# Side-chain swaps in a minibinder against dienelactone hydrolase

The target was dienelactone hydrolase from Oxalobacteraceae.

Target sequence: MPNATTETTDITEARLAGMRTLTVRHADHPTIPVALFYPTKSPTKKMRLGPYAPVVSFNGVPDLPLKGLILLSHGSGGSQLSHVNLALRLAESGYLVAAPQHPGDNWDDRSLVRSETYFAERPRQLSRLLDTLLADALWRDQIPAGRIGALGHSAGGFSVLALAGGMADRQQVLHHCEVTDDDQLFCQLGGDPEVLAEGDAAINFDVQDMRVGAVFAMAPIGVVFAPDSLKRISVPTHVVTAEIDAVLPPKYHGNWLRARVPQAEFEEVPWAGHFSFMAPPLVQLMSAVGDPGEDPPGFDRARYLLRLEQQVIDFFDKTLA

Starting binder sequence: MTYEEVKKLSDEDFAKLIYKAISDGPSEELATAIWQVIYERAYQGDKSLSEAAQKAMYWNLKD

This is the structural model for those sequences.
């Protein structure tokens, strides 16, 4: 049993999860709606937030100091609430969590999907969010330099690996989707040969953000990365993949990355599917790539998420110290 | 109001329902029915309700 004196958590007094909204505004870019989660001692209640019903303190008073900041990136077609379970647990443990709804790639707006700039724009939106928080009068003095991490799922997993130094390669995506016939769900997202062939294939996708000190990626897109760029990833990196991923076949994504990022920690979750990393929604979320509420037969998402929540907290506690 | 009743609404009447629910605080059953129909229409490419749906992301439930 660990001794409370060996940890930097607030576990001796219960912490709750506060939540509030923030909007990233930029003259040259669409606004970004953001959910912020943070530690609080303010009372919580069950709230209905879109397709989820978390227990939060909406506009509760922040309980400072913070351990750090975690940028949380949802997968394609998701929302700022897709991983609300992870956001709540991280907040309860002492982190500010900033979860954007990615403009152009969310449940309500798919206009960026399959565009020439898709693989650069998602990570850039995370950097703009970070810029906003580091300039914000309330938060800027609460976020210590060097204690900023990023957490992402699927396209968000790609996005956080890109912030860490991975570079998308449009020509590699074009070639992959021309010669590969068993990665169709990925190729419908950002690898459509007709869309890629119509655009400028030589686009700079170096979106590394040196302010991000550690990344945790859940079932990330893999094959989009130029392999030589992956050696640029030098911050602590953890990748979890789903054994039975029917959306992103492991040989082109999870296992593809494992073979090319030996410096990262890798874990394959037995029996898990692509959506097993998401908070369970209360309604059907309708997706071109499957039902985010379903898991492979016999997989207990609720039980797994309890372990994932602790794993993510432990990772950032260790790597952002 | 049930899911079957909500899904039959016109776009105009559904938007009115959403704004009334935001104002009044819906029951859990109504909130679930509204969000199921919101996602169904968004998946079919219907953007006429985007403003109302975005406002409904952060409502308090009645009771």
């Amino acid at each position: 049993m660990p001794n409370a004196t060996t940890e930097t958590t607030d576990i001796t007094e219960a912490r709750l999860a506060g939540m509030r909204t923030l909007t990233v505004r930029h003259a040259d870019h669409p606004t970004i709606p953001v959910a912020l989660f943070y530690p609080t001692k303010s009372p919580t209640k069950k709230m209905r937030l879109g397709p989820y019903a978390p227990v939060v303190s909406f506009n509760g008073v922040p309980d400072l100091p913070l351990k750090g900041l975690i940028l949380l990136s949802h997968g394609s077609g998701g929302s700022q609430l897709s991983h609300v379970n992870l956001a709540l647990r991280l907040a309860e443990s002492g982190y500010l969590v900033a979860a954007p709804q990615h403009p152009g790639d969310n449940w309500d707006d798919r206009s960026l999907v399959r565009s020439e700039t898709y693989f650069a724009e998602r990570p850039r939106q995370l950097s703009r969010l970070l810029d906003t928080l580091l300039a914000d009068a309330l938060w800027r003095d609460q976020i210590p330099a060097g204690r900023i991490g990023a957490l992402g799922h699927s396209a968000g997993g790609f996005s956080v690996l890109a912030l860490a130094g991975g570079m998308a390669d449009r020509q590699q995506v074009l070639h992959h989707c021309e010669v590969t016939d068993d990665d169709q769900l990925f190729c419908q997202l950002g690898g459509d040969p007709e869309v890629l062939a119509e655009g400028d294939a030589a686009i700079n996708f170096d979106v590394q953000d040196m302010r991000v000190g550690a990344v945790f990626a859940m079932a990330p897109i893999g094959v989009v990365f130029a392999p030589d760029s992956l050696k640029r990833i030098s911050v602590p990196t953890h990748v979890v993949t789903a054994e039975i991923d029917a959306v992103l076949p492991p040989k082109y994504h999870g296992n593809w990355l494992r073979a090319r990022v030996p410096q990262a920690e890798f874990e394959e979750v037995p029996w898990a599917g692509h959506f097993s990393f998401m908070a369970p929604p209360l309604v059907q979320l309708m997706s071109a790539v499957g039902d985010p509420g379903e898991d492979p037969p016999g997989f207990d998402r609720a039980r797994y998420l309890l372990r994932l929540e602790q794993q993510v907290i432990d990772f950032f506690d260790k790597t952002l110290a | 109001m049930t899911y079957e009743e909500v899904k039959k609404l016109s776009d105009e009447d559904f938007a009115k329902l959403i704004y009334k629910a935001i104002s009044d605080g819906p029951s859990e059953e109504l909130a679930t029915a509204i969000w199921q129909v919101i996602y169904e229409r968004a998946y079919q490419g219907d953007k006429s309700l985007s403003e109302a749906a975005q406002k409904a992301m952060y409502w308090n439930l009645k009771d």

All structures and binding changes were predicted by computation, and none was confirmed by measurement.

## Trial 1: A53G

A53, in helix 4 of the binder, rested against target W107. For this binder, A53G was predicted to be roughly binding-neutral. Glycine only grazed the tryptophan, and binder Q36 lost contact with target V283. The alanine methyl group apparently contributed little, and the starting design remained the current lead.

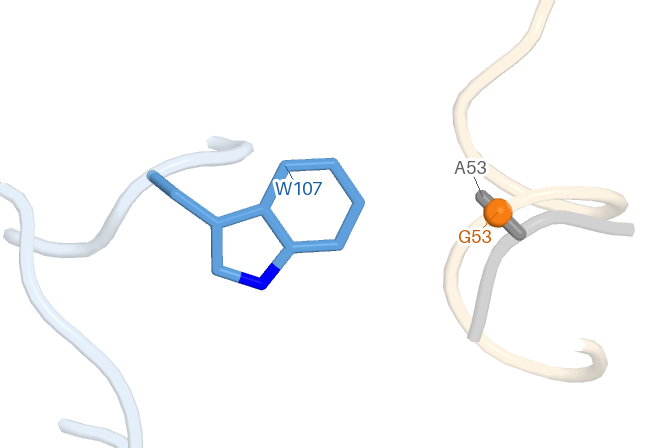
A53G beside target W107, with the old side chain in gray, the new one in orange and the target in blue. Dashes in these pictures mark polar contacts in a single prediction; the discussion ignores those that don't recur across predictions.

## Trial 2: E28M

E28, in binder helix 3, formed a salt bridge with target K46. Against the current lead, the E28M variant about tied on computed affinity and was not kept. Methionine lay against target R48, while binder E40 reached target M286. The new packing may have offset the lost charge pair.

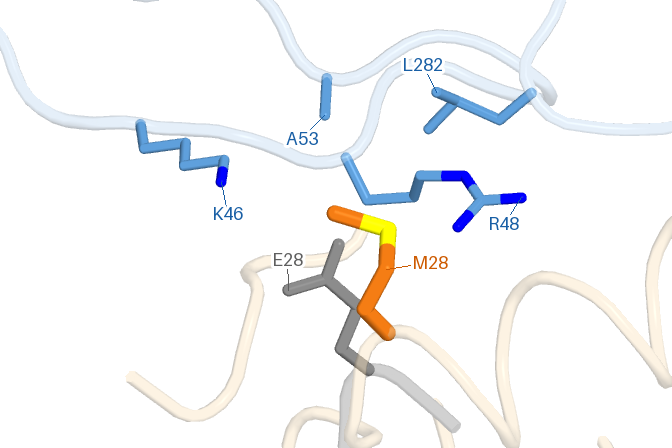
E28M with target K46, R48, A53 and L282.

## Trial 3: A31E + K47E

Binder A31, in helix 3, touched target R48, and binder K47, in helix 4, hydrogen-bonded to the backbone of target D108. The A31E + K47E variant was expected to bind far more weakly than the current lead and was dropped. It could not be placed reliably on the target. Glutamate might have been too large at position 31 or repelled by D108 at position 47, but the trial did not separate these effects.

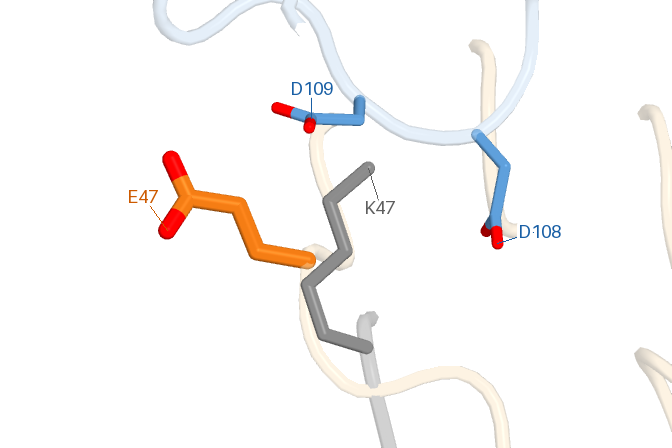
K47E near target D108 and D109, overlaid on the earlier design's pose.

## Trial 4: E28Q + K47N + A56S

Binder E28 paired with target K46, binder K47 bonded to the target backbone at D108, and A56, in binder helix 4, brushed target G50. The triple variant was modelled as associating far less readily than the current lead and was discarded. No dependable structure emerged to explain the loss, so no single swap could be blamed.

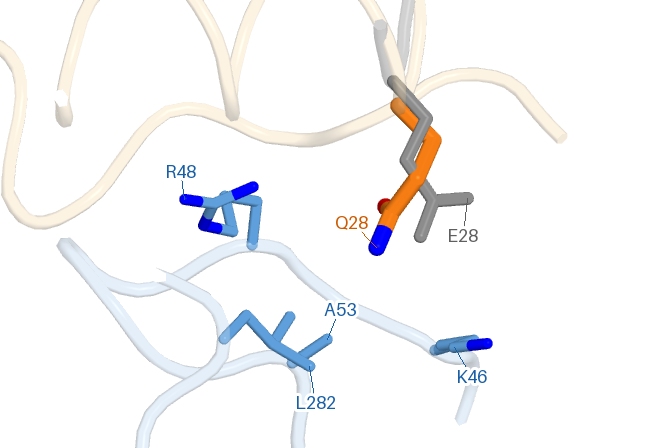
E28Q with target K46, R48, A53 and L282.

## Trial 5: Y43F + W59Q

Y43, in binder helix 3, lay against target M286 and S287, while W59, in the loop after helix 4, leaned on target R48. Y43F + W59Q was predicted to help binding and became the current lead.

Phenylalanine kept the tyrosine's contacts, suggesting that the hydroxyl was dispensable. Q59 replaced packing with a backbone-to-backbone hydrogen bond to R48. Binder W35 also met R48, and binder Q36 settled against target Q284 and bonded to its backbone. These additions plausibly supplied the gain, although neither swap was tested alone.

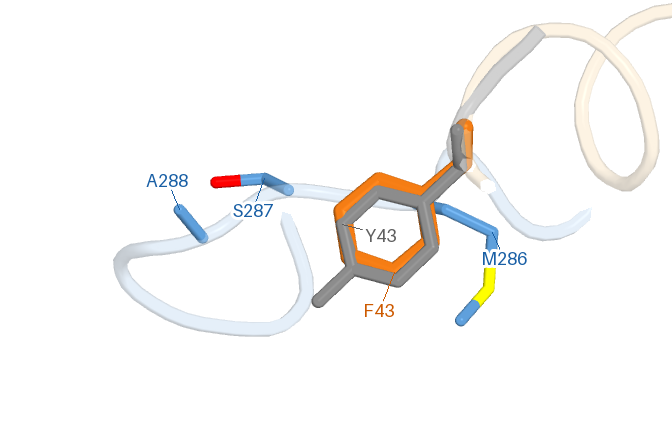
Y43F with target M286, S287 and A288.

## Trial 6: A53R + Q59A

Binder A53 now only skimmed target W107, and binder Q59 held its backbone bond to target R48. The A53R + Q59A variant lost to the current lead on predicted affinity and was set aside.

R53 contacted W107 and formed a salt bridge with target D108, but A59 made no lasting contact. Binder E28 switched from target K46 to R48, and binder N60 bonded to the R48 backbone, while binder A31 and W35 left that arginine. The rearrangement may have cost more than the new contacts returned.

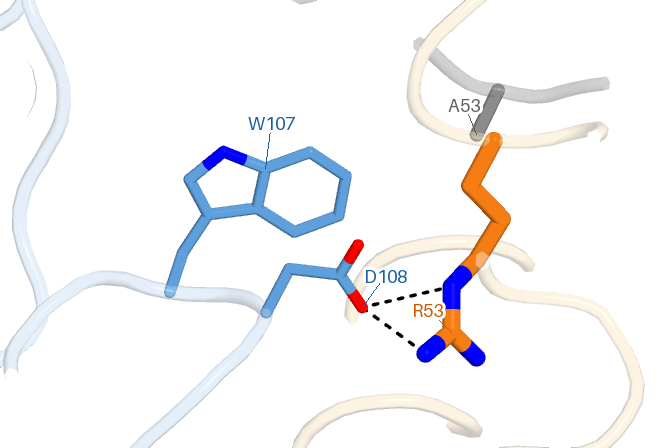
A53R with target W107 and D108.

## Trial 7: Q36M

Q36, in binder helix 3, touched target V283 and Q284 and hydrogen-bonded to the Q284 backbone. The Q36M variant was expected to show much weaker binding than the current lead and was not retained. Its position on the target was uncertain. Methionine resembles glutamine in length but lacks the amide, so the hydrogen bond probably mattered.

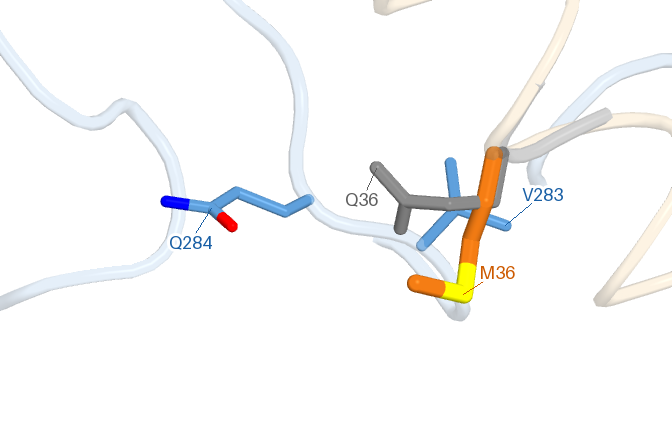
Q36M near target V283 and Q284, overlaid on the earlier design's pose.

## Trial 8: A31D

Binder A31 sat against target R48. The A31D variant was computed to associate far less readily than the current lead and was dropped. It gave no trustworthy complex. An acid beside an arginine can form a salt bridge, but this spot may have had no room for a carboxylate, a reading also consistent with A31E in trial 3.

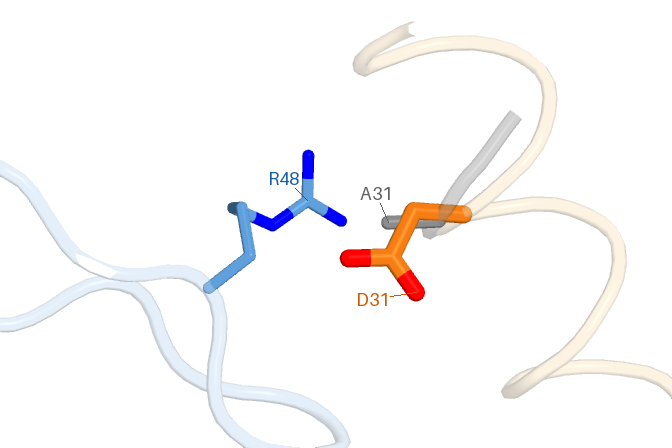
A31D beside target R48.

## Trial 9: E28A + M57D

Binder E28 paired with target K46. M57, in binder helix 4, nestled against target L81 and W107 and shared a backbone-to-backbone hydrogen bond with target G50. E28A + M57D was predicted to hinder binding severely, leaving the current lead unchanged.

A28 lost the salt bridge and scarcely reached target R48. D57 touched target L49 instead of L81 and W107, and it bonded to G50 without the former backbone pairing. Binder A31 and W35 also lost R48. A short, charged side chain probably replaced methionine poorly, though E28A may have contributed.

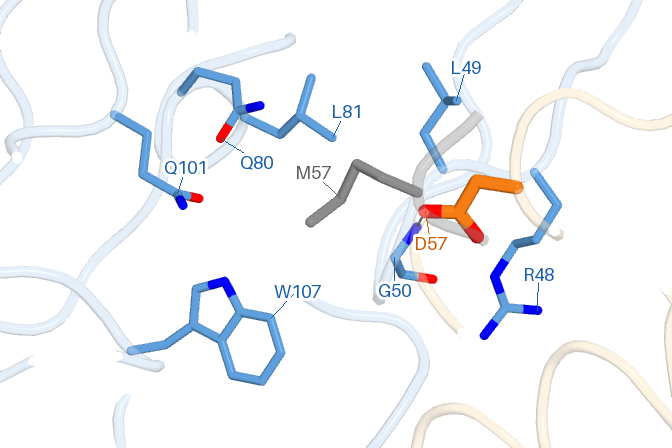
M57D with target L49, G50, L81, W107 and neighbors.

## Trial 10: E28D

Binder E28, still paired with target K46, was shortened by a methylene group. The E28D variant won on predicted affinity and became the current lead. Aspartate kept the K46 salt bridge and added both a salt bridge and a backbone hydrogen bond to target R48. Because the charge was unchanged, the benefit likely came from geometry that better suited the neighboring basic residues.

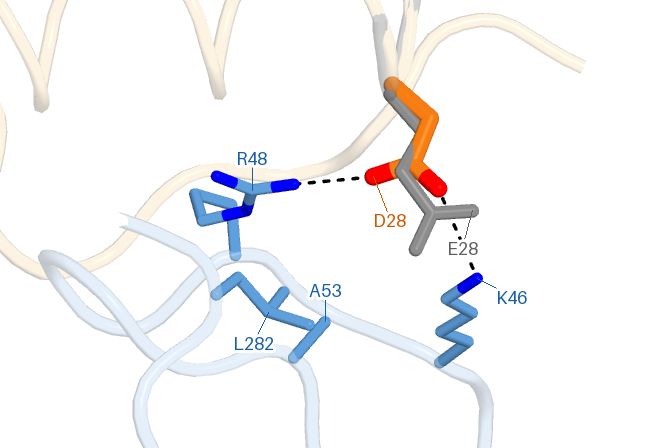
E28D with target K46, R48, A53 and L282.

## Trial 11: M57Q

Binder M57 contacted target L81 and W107 and paired its backbone with that of target G50. The M57Q variant was expected to bind far more weakly than the current lead and was not adopted.

Like aspartate before it, glutamine shifted to target L49 and bonded to G50 without the backbone pairing. Despite some new contacts along helix 4, binder D28 lost its salt bridge to target R48, binder Q59 its backbone bond to R48, and binder Y58 its bond to target Q80. The swap seemed to unsettle the adjoining loop.

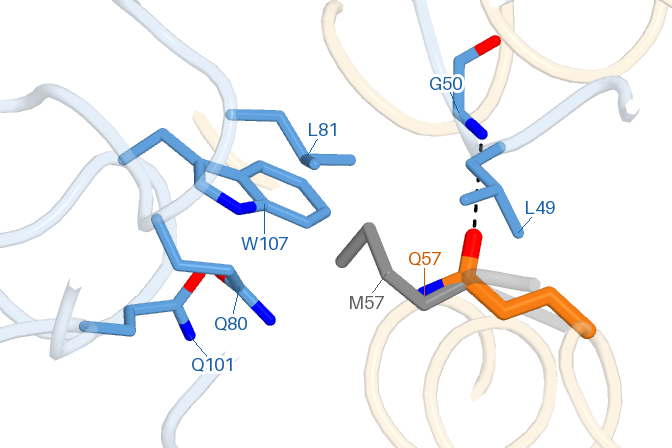
M57Q with target L49, G50, Q80, L81, Q101 and W107.

## Trial 12: Y39L

Y39, in binder helix 3, lay among target P51, W107 and L285. The Y39L variant was modelled as associating much less readily than the current lead, which stayed in place. No reliable binding arrangement was found. In this sequence, the smaller leucine may have failed to fill the space spanned by the ring.

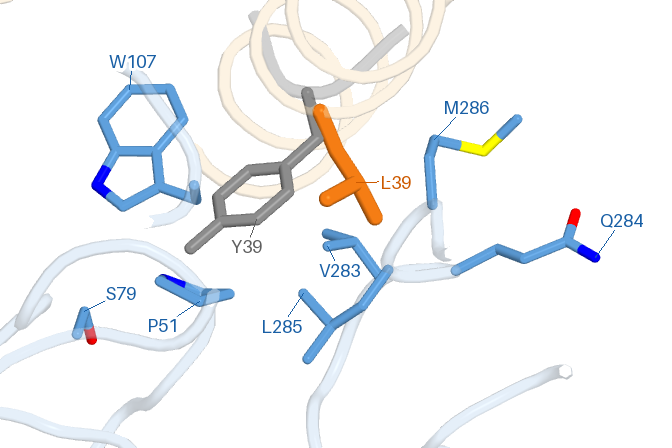
Y39L near target P51, W107 and L285, overlaid on the earlier design's pose.

## Trial 13: D28F + S50L

Binder D28 bridged target K46 and R48, and S50, in binder helix 4, hydrogen-bonded to target D108. D28F + S50L was predicted to hinder binding greatly and was discarded. The complex could not be modelled with confidence. Both swaps put nonpolar groups opposite charged target residues, and either could have caused the loss.

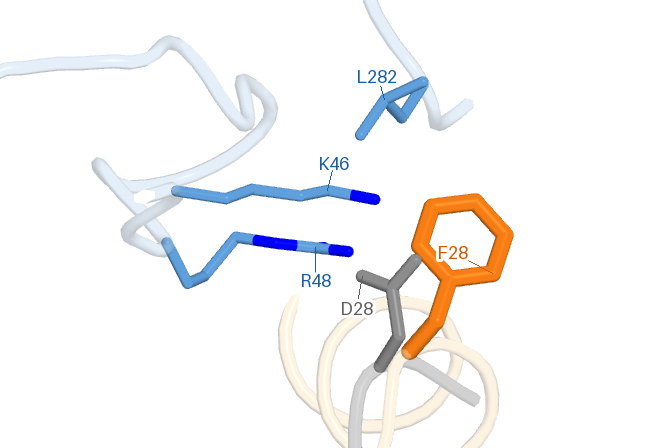
D28F near target K46, R48 and L282, overlaid on the earlier design's pose.

## Trial 14: Y39L + M57Q + Q59M

Binder Y39 touched target P51, W107 and L285; binder M57 engaged target G50, L81 and W107; and binder Q59 bonded to the backbone of target R48. The Y39L + M57Q + Q59M variant won on computed affinity and became the current lead.

L39 retained W107 and L285. This time Q57 preserved the backbone pairing with G50 and hydrogen-bonded to target Q80 and Q101. M59 kept the R48 backbone bond and added packing against that residue, while binder Q54 regained bonds to target Q101 and D108.

Y39L and M57Q had each been strongly unfavorable alone, so their effects depended on context. Methionine may have steadied the loop and let Q57 reach polar partners, but Q59M was never tested alone. The contacts did not explain why leucine was now tolerated.

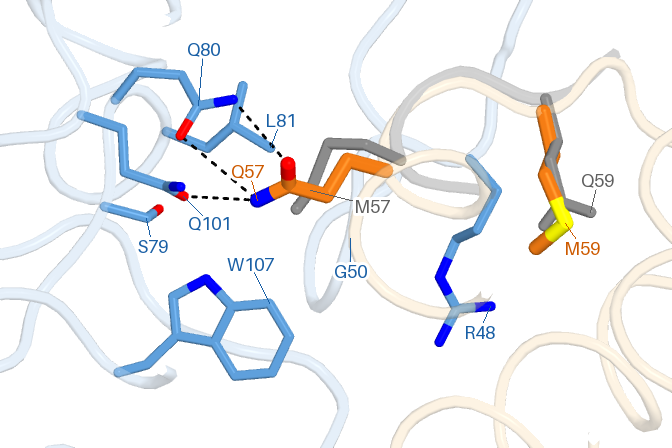
M57Q + Q59M with target R48, G50, Q80, Q101 and neighbors.

## Trial 15: A42I

A42, in binder helix 3, rested on target W107. The A42I variant was expected to bind about on par with the current lead and was not carried forward. Isoleucine reached target D108 as well as W107, and binder Q57 met W107, but binder F43 lost a contact with target A288. The site seemed to accept extra bulk without rewarding it.

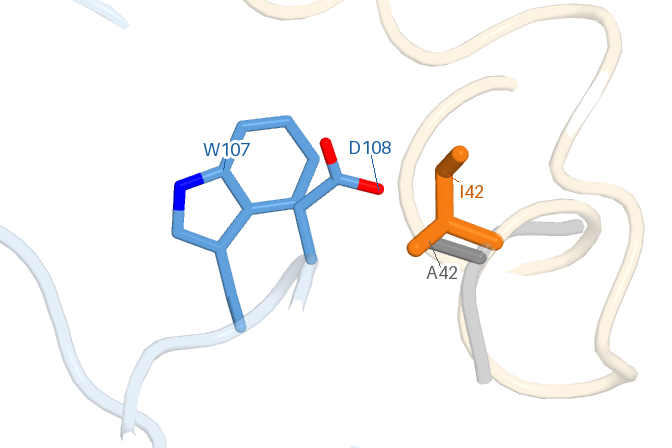
A42I with target W107 and D108.

## Trial 16: Y58H

Binder loop residue Y58 lay against target M19 and T21, both in strands, as well as target L49 and F58, and hydrogen-bonded to target Q80. The Y58H variant was predicted to associate far less readily than the current lead and was dropped. Its placement was unresolved. The smaller, more polar histidine probably could not cover this largely hydrophobic patch while reaching Q80.

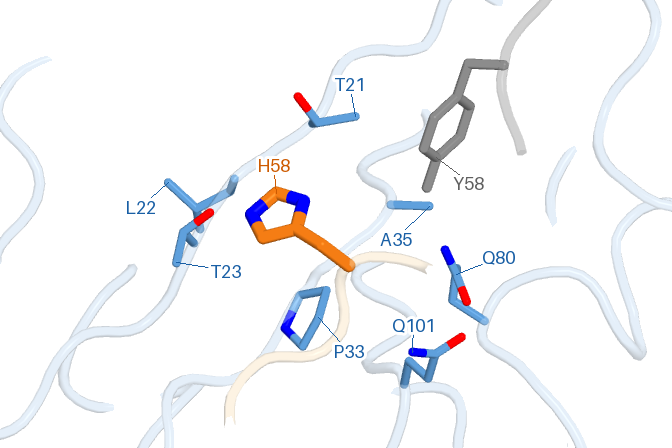
Y58H near target T21, A35, Q80 and Q101, overlaid on the earlier design's pose.

## Trial 17: Q36Y + Y58L + M59E

Binder Q36 engaged target V283 and Q284, binder Y58 covered the patch around target T21 and L49, and binder M59 held target R48. Q36Y + Y58L + M59E was predicted to hinder binding severely and was not kept. No credible complex was obtained. Trials 7 and 16 made the loss of Q36 and Y58 a plausible cause, but the share of each swap was unknown.

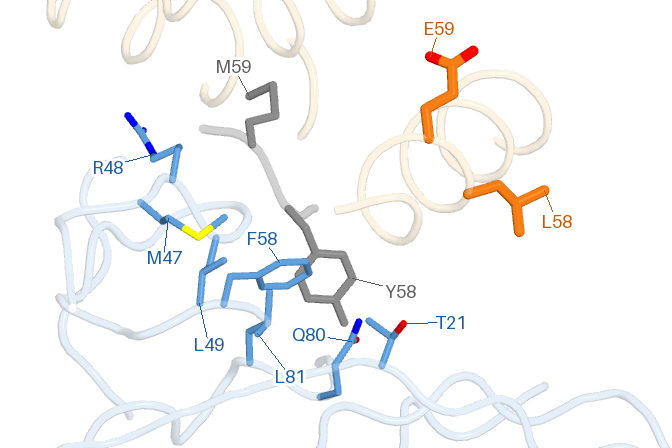
Y58L + M59E near target T21, R48, L49, F58 and Q80, overlaid on the earlier design's pose.

## Final design: E28D + Y39L + Y43F + M57Q + W59M

The best design came from trial 14. It had a confidently modelled interface and was predicted to bind far better than the starting design.

Final binder sequence: MTYEEVKKLSDEDFAKLIYKAISDGPSDELATAIWQVILERAFQGDKSLSEAAQKAQYMNLKD

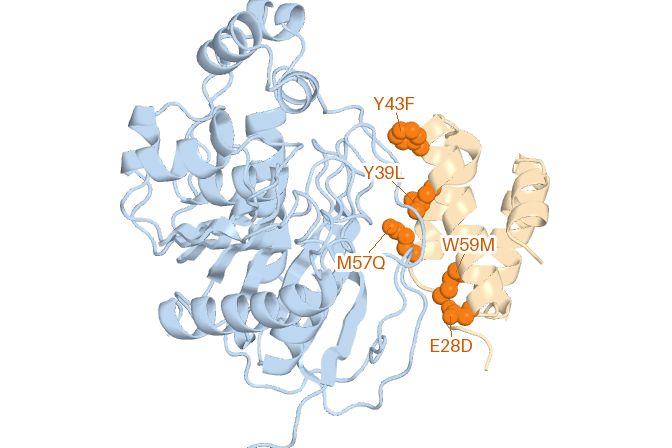
The final complex, with the target in pale blue, the binder in pale orange and the side chains that differ from the start as orange spheres.

## What this target wanted from a binder

The predictions favored a hydrophobic binder surface of W35, I38, L39, A42 and A53 around target W107, with some freedom in size at positions 42 and 53. Binder F43 covered target M286 to A288. Polar contacts bordered this packing: the amide of binder Q36 met the target backbone at Q284, and binder K47, S50 and Q54 bonded to target D108.

Around target K46 and R48, the favored binder residues were a short acid at 28, a small nonpolar alanine at 31, and a residue at 59 that kept the backbone bond to R48. Binder position 58 favored tyrosine, which offered both a broad ring and a hydroxyl. Position 57 did best when its backbone stayed paired with target G50, either as methionine or as glutamine accompanied by L39 and M59.

The predictions argued against an acid at binder position 31, removing the amide at 36, shrinking the ring at 58, and making Y39L or M57Q alone. Replacing binder K47 or S50 also looked risky, although those swaps were tested only in combinations.